User: The target is an Asp23/Gls24 family envelope stress response protein from Spiroplasma, and the binder is a 63-residue minibinder.

Target: MYITLEKNSLGDIQIEDQLIKKIIHKDIKSNIDETLNLDVRVVWEHETTLFINIVINIEDRNNFSIDQNKIINSTYELIKKTIGIQPKTVSVSFV

Starting design: MSSEEELEEEVLIWFRSKDGKEEHVIRLFPRKGKKPELLERAFPYVERIASILGLPSTLRVIQ

A model of the two together, with the target as the first chain:
Amino acid sequence: MYITLEKNSLGDIQIEDQLIKKIIHKDIKSNIDETLNLDVRVVWEHETTLFINIVINIEDRNNFSIDQNKIINSTYELIKKTIGIQPKTVSVSFV
Amino acid sequence: MSSEEELEEEVLIWFRSKDGKEEHVIRLFPRKGKKPELLERAFPYVERIASILGLPSTLRVIQ
Repeated sequence: MYITLEKNSLGDIQIEDQLIKKIIHKDIKSNIDETLNLDVRVVWEHETTLFINIVINIEDRNNFSIDQNKIINSTYELIKKTIGIQPKTVSVSFV
Repeated sequence: MSSEEELEEEVLIWFRSKDGKEEHVIRLFPRKGKKPELLERAFPYVERIASILGLPSTLRVIQ
């Protein structure tokens, strides 16, 4: 599935959703916590609205320390900086 | 509206891992006569993403 970055008098620029997932995954593991086991879900609705869900696998919640807000804020900043889109939401889920 | 009669052939920019398992795509649909300008507009996205991924990009034209 493709997400539109620009649509103007020059033409259209689109990005594959897997590329968005990959840059988020790389950023979190490289800059926050390389040990996290995570998946990224991307939803593009109405050809205008980007939703991001970061799914983290944890073994023991009592033995787990993560700054959820840091992940969320870093992902908002990353996506805006790299592809010029402000996501509607960035959320974290634990499994 | 302006998409089909004034657009040229699709241009693909691929991000490929060394083992070839992950191919990630930016695709361009330039308007007639605007391919160089659209490529120049796309370049910052390509550079930023390639830097994050540590991967070279490959430019291909799809017919």

How does the binder sit?

Model: Its second strand pairs with a target strand, through backbone hydrogen bonds from binder V25, R27 and F29 to target E16, Q14 and D12. Its helix lies across target L10 and I13 and reaches the target's helices at L19, I23 and T82. Every structure and binding verdict here comes from computation, not measurement.

User: The first mutant has P30K and I49V. Binder P30 grazes target L10 and G11, while I49 rests on target L19. Is predicted binding better, worse or the same?

Model: Far worse, so the starting design remains the template, the best design so far. K30 grazes only L10, V49 still meets L19, and binder R41 stops packing against target E6 and I13. Proline may hold the strand's end in shape, but neither edit is isolated.

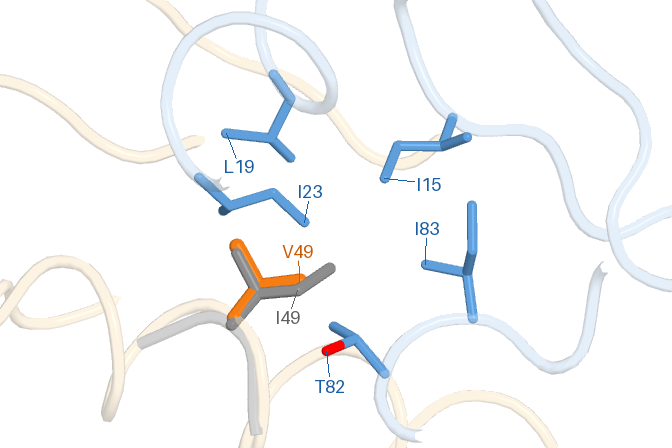
I49V, with the old side chain gray, the new one orange, and target I15, L19, I23, T82 and I83 blue. Each close-up shows one of several predicted models, with close polar atoms joined by dashes; the text goes by what most predictions agree on, which may be fewer bonds.

User: Binder H24 lies against target L19 and K22, and I49 against L19. Does the mutant with H24Y and I49A gain or lose affinity?

Model: It gains predicted affinity, and both edits enter the template. Y24 keeps histidine's partners and adds target Q18, while A49 only brushes target I23. The larger ring probably covers more of the target helix, though alanine may contribute too.

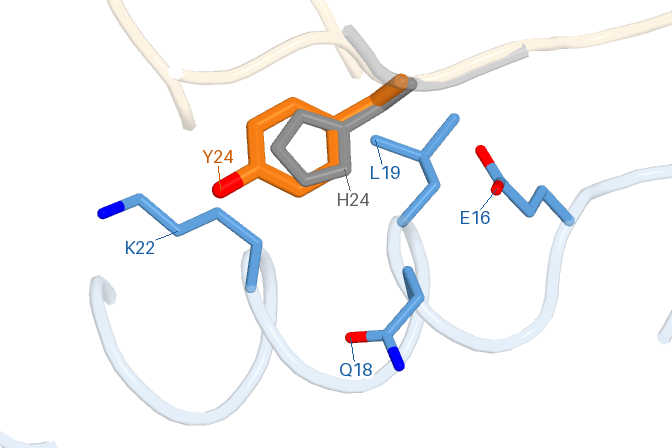
H24Y beside target E16, Q18, L19 and K22.

User: Binder I26 contacts target I15 and L19, and L53 contacts target L19, K22 and I23. Do I26V and L53F strengthen binding?

Model: No, modelled binding gets much weaker, and the template stays. V26 merely skims target I13 and Q14, and F53 loses I23. Valine may be too short to fill this hydrophobic patch, and phenylalanine too bulky to settle into it.

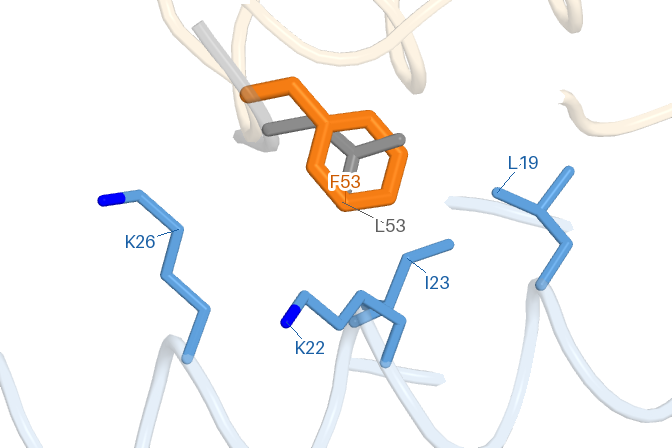
L53F beside target L19, K22, I23 and K26.

User: Binder L28 sits on target I13, and E37 on target L10. Would L28E with E37D be a step backward?

Model: Yes, a large one in the prediction, so neither is kept. E28 still reaches I13, but D37 has no stable partner, and binder L38 loses target L10, G11 and I13. Burying a charge against isoleucine is a likely cost.

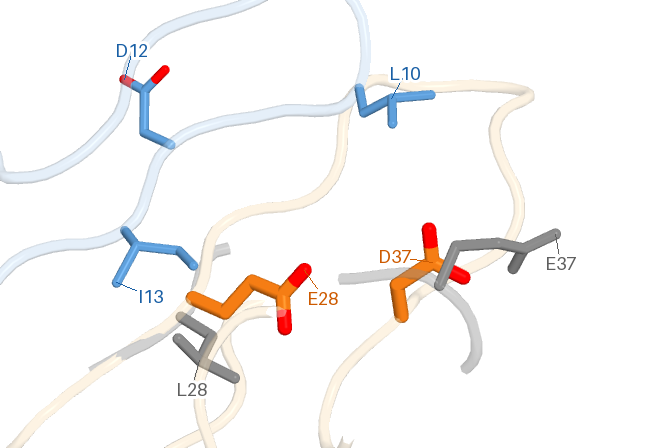
L28E and E37D near target L10, D12 and I13.

User: Binder I52 touches target I23, K26 and T82, while R60 has no lasting target contact. Describe the change in affinity from I52L with R60E.

Model: Predicted affinity rises, and both edits join the template. L52 keeps I23 and T82 and trades K26 for target L78, while the backbone of binder L53 gains a hydrogen bond to K26. Leucine's shape plausibly fits better between the target helices. E60 makes no stable contact, though an indirect effect is possible.

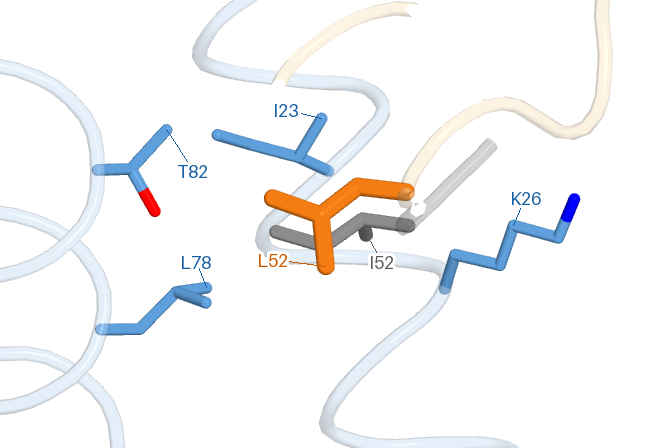
I52L among target I23, K26, L78 and T82.

User: Binder Y24 covers target Q18, L19 and K22, and K34 leans on target L10. Characterise the effect of Y24E with K34I.

Model: Strongly unfavourable: predicted binding suffers, and the template stands. Neither new residue holds on to the target, although binder R31 gains a salt bridge to target D12. Lost packing at either edited position could explain the drop.

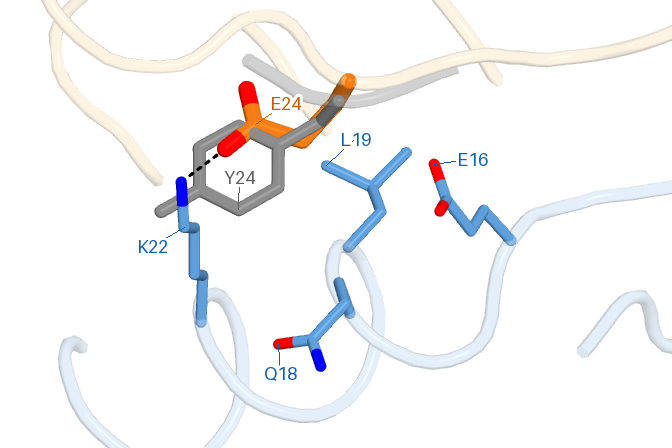
Y24E with target E16, Q18, L19 and K22.

User: Binder R41 lies on target E6 and I13 and forms a salt bridge with E6, while S57 has no stable partner. Is R41E with S57A better, worse or the same?

Model: About the same in the model, so the template is unchanged. E41 puts a like charge near E6, but keeps I13 and hydrogen-bonds to target N8. A57 stays off the interface. The salt bridge appears dispensable.

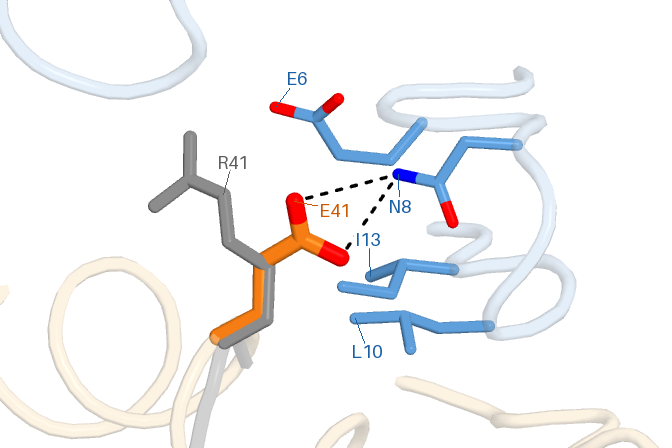
R41E near target E6, N8, L10 and I13.

User: Binder R27 rests on target Y2 and bonds to target Q14 through both backbone and side chain. Binder K34 touches target L10. Tell me whether R27K with K34Y gains or loses affinity.

Model: It loses predicted affinity and is set aside. K27 keeps Y2 and the backbone pairing but drops the other hydrogen bond to Q14, and Y34 leaves L10. Either loss may matter, and a salt bridge from binder R31 to target D12 again fails to compensate.

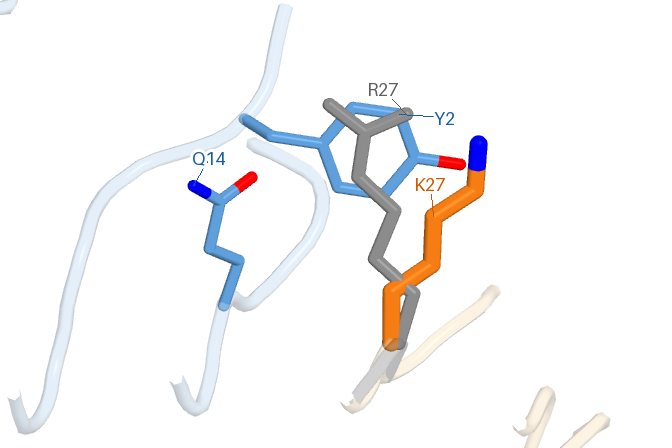
R27K beside target Y2 and Q14.

User: Binder R31 lies along target S9, L10 and G11, with a backbone bond to L10, and R41 meets target E6 and I13. Do R31Y and R41I strengthen binding?

Model: No, computed binding stays about the same, and so the template remains. Y31 preserves those contacts, and I41 keeps the packing without the salt bridge. Both sites seem to depend little on positive charge.

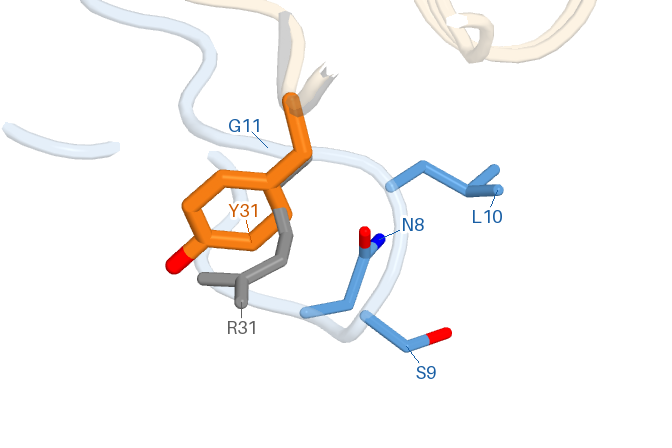
R31Y along target N8, S9, L10 and G11.

User: Binder E37 touches target L10. Binder L53 sits against target L19, K22 and I23, with its backbone bonded to K26. Would E37P with L53V be a step backward?

Model: No, the prediction is more like standing still, and neither is adopted. P37 and V53 retain those contacts, though binder A49 loses the contact with L19 that it has in this template. A smaller aliphatic residue apparently suffices at 53.

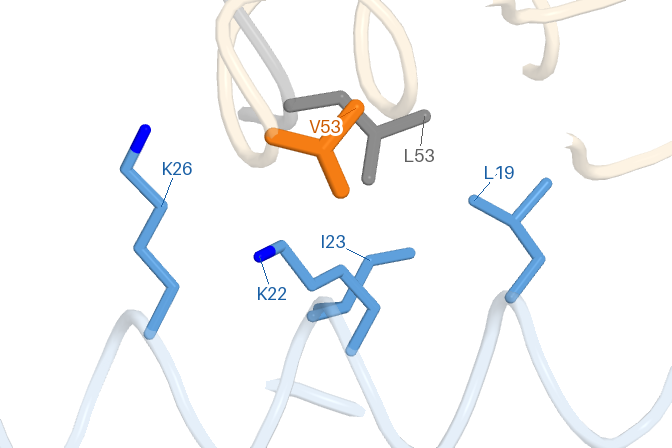
L53V beside target L19, K22, I23 and K26.

User: Binder V25 touches target Y2 and bonds through its backbone to target E16, while L28 contacts target I13. How does affinity change with V25E and L28V?

Model: Predicted affinity holds steady, leaving the template as it is. E25 keeps the backbone bonds and hydrogen-bonds to Y2, perhaps offsetting repulsion from E16. V28 only skims target D12, and binder R41 loses packing on target E6 and I13. The contacts do not explain why this costs so little.

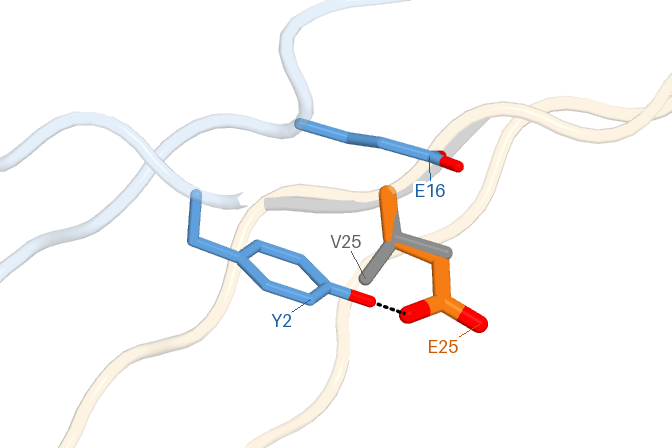
V25E beside target Y2 and E16.

User: Binder R48 rests on target T82 and bonds to its backbone, and L53 meets target L19, K22, I23 and K26. What is the effect of R48A with L53W?

Model: Very unfavourable for modelled binding, so both are dropped. A48 still touches T82, but W53 only grazes K26. Binder L52 loses target L78 and T82, and binder A42 loses target I13, suggesting that the bulky tryptophan displaces the helix.

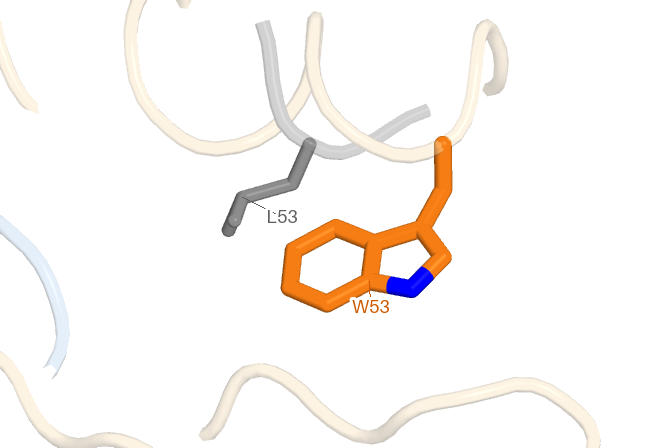
L53W, with the old binder laid onto the new pose and no target residue drawn.

User: With binder E37 on target L10 and R48 on target T82, is the mutant with E37L and R48S better, worse or the same?

Model: Predicted binding is about the same, and the template stays. L37 keeps L10, while S48 loses the hydrogen bond and scarcely reaches T82. Arginine seems unnecessary here, which points to tryptophan as the previous mutant's main problem.

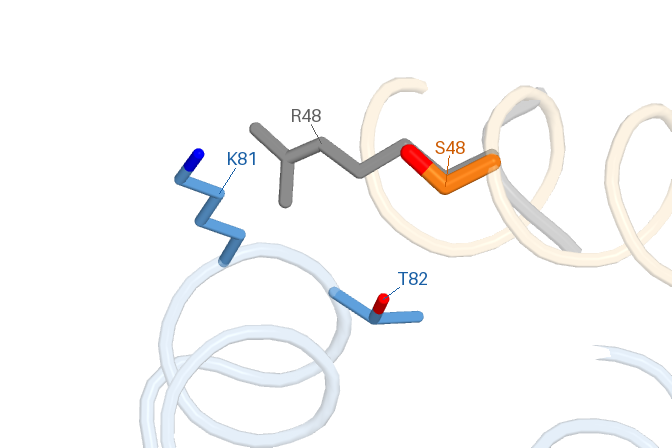
R48S near target K81 and T82.

User: Binder E22 forms a salt bridge with target K22, and R41 forms one with target E6 while touching I13. Does E22V with R41Q gain or lose affinity?

Model: Neither; expected affinity is essentially unchanged, as is the template. V22 just brushes target Q18, while Q41 lies on E6 and I13 and bonds to target N8. Binder V25 gains packing on target E16, and binder L28 loses I13. Both salt bridges go, perhaps cheaply because water competes for surface charges.

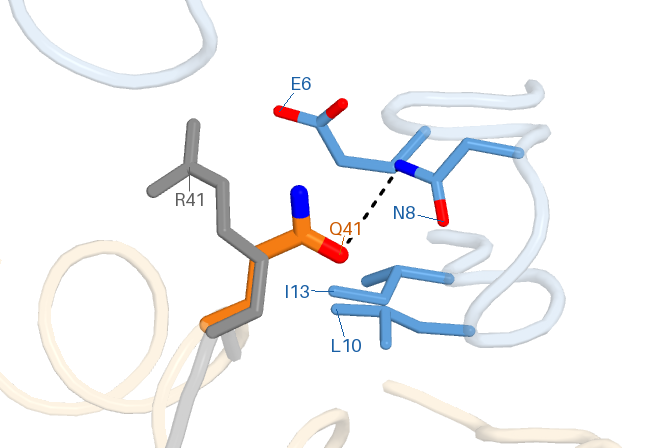
R41Q near target E6, N8, L10 and I13.

User: Binder L28 contacts target I13, and P30 skims target L10 and G11. Do L28S and P30K strengthen binding?

Model: No, predicted binding gets far weaker, and neither is kept. S28 still meets I13 and K30 grazes L10, but binder R41 loses packing on target E6 and I13, and binder L52 loses target I23. Both mutants containing P30K fall sharply, which casts suspicion on it, though polar serine may also hurt.

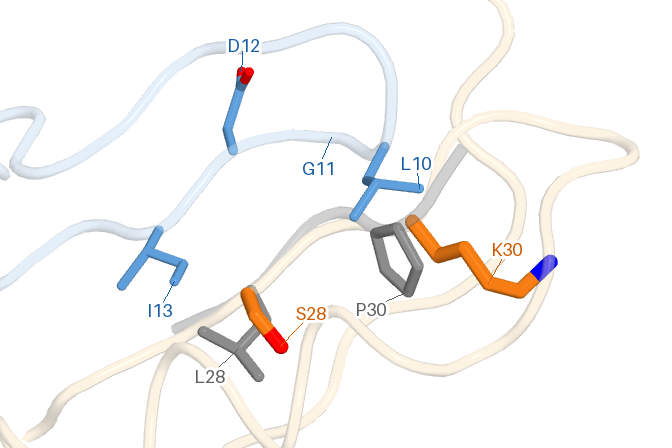
L28S and P30K along target L10, G11, D12 and I13.

User: Binder R41 contacts target E6 and I13, and L52 spans target I23, L78 and T82. Would R41F with L52V be a step backward?

Model: Yes, modelled binding worsens, and the template holds. F41 lies against E6, I13 and target L10, while V52 retains only I23. Binder Y45 loses E6 and A49 loses target L19, although R48 gains a bond to the backbone of target K81. Valine's shorter reach is a likely cause, but the new ring may also disturb Y45.

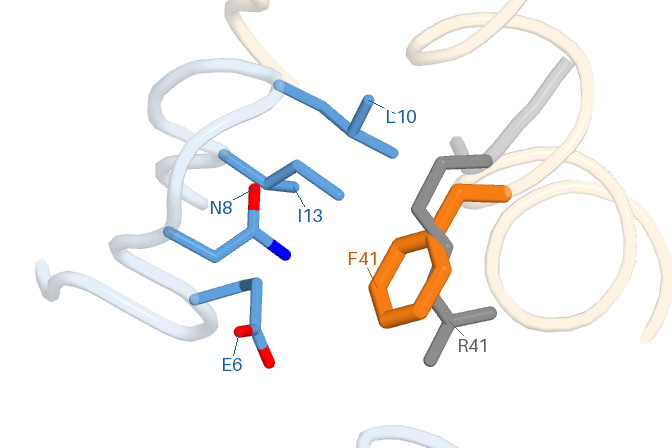
R41F near target E6, N8, L10 and I13.

User: Which design comes out best?

Model: The template carrying H24Y, I49A, I52L and R60E. It is predicted to bind far better than the start, with a confidently modelled interface.

Final design: MSSEEELEEEVLIWFRSKDGKEEYVIRLFPRKGKKPELLERAFPYVERAASLLGLPSTLEVIQ

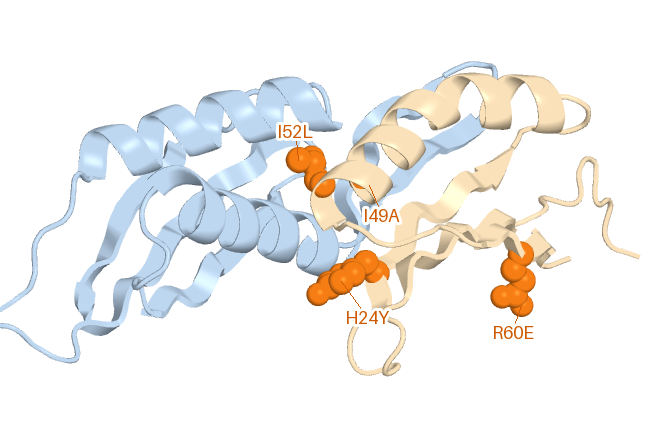
The whole final complex, with the target pale blue, the binder pale orange and side chains that differ from the start as orange spheres.

User: What does this target want from a binder?

Model: The predictions favor a paired strand flanked by well-fitted hydrophobic side chains. Binder positions 25, 27 and 29 supply backbone bonds to target E16, Q14 and D12, while binder L38, A42 and Y45, never edited, cover target I13. Around target L19, I23 and L78, they favor tyrosine at binder position 24, isoleucine at 26, leucine at 52, and leucine or valine at 53, with alanine sufficient at 49. They also favor keeping binder R27, P30 and K34, and a nonpolar residue at 28.

Binder positions 22, 31, 37, 41 and 48 accept quite different side chains, and salt bridges appear to add little. The predictions discourage aromatic bulk at 53, shortening at 26 or 52, glutamate at 24, polar residues at 28 and lysine at 30. Because every mutant pairs two edits, each single-position preference remains an inference.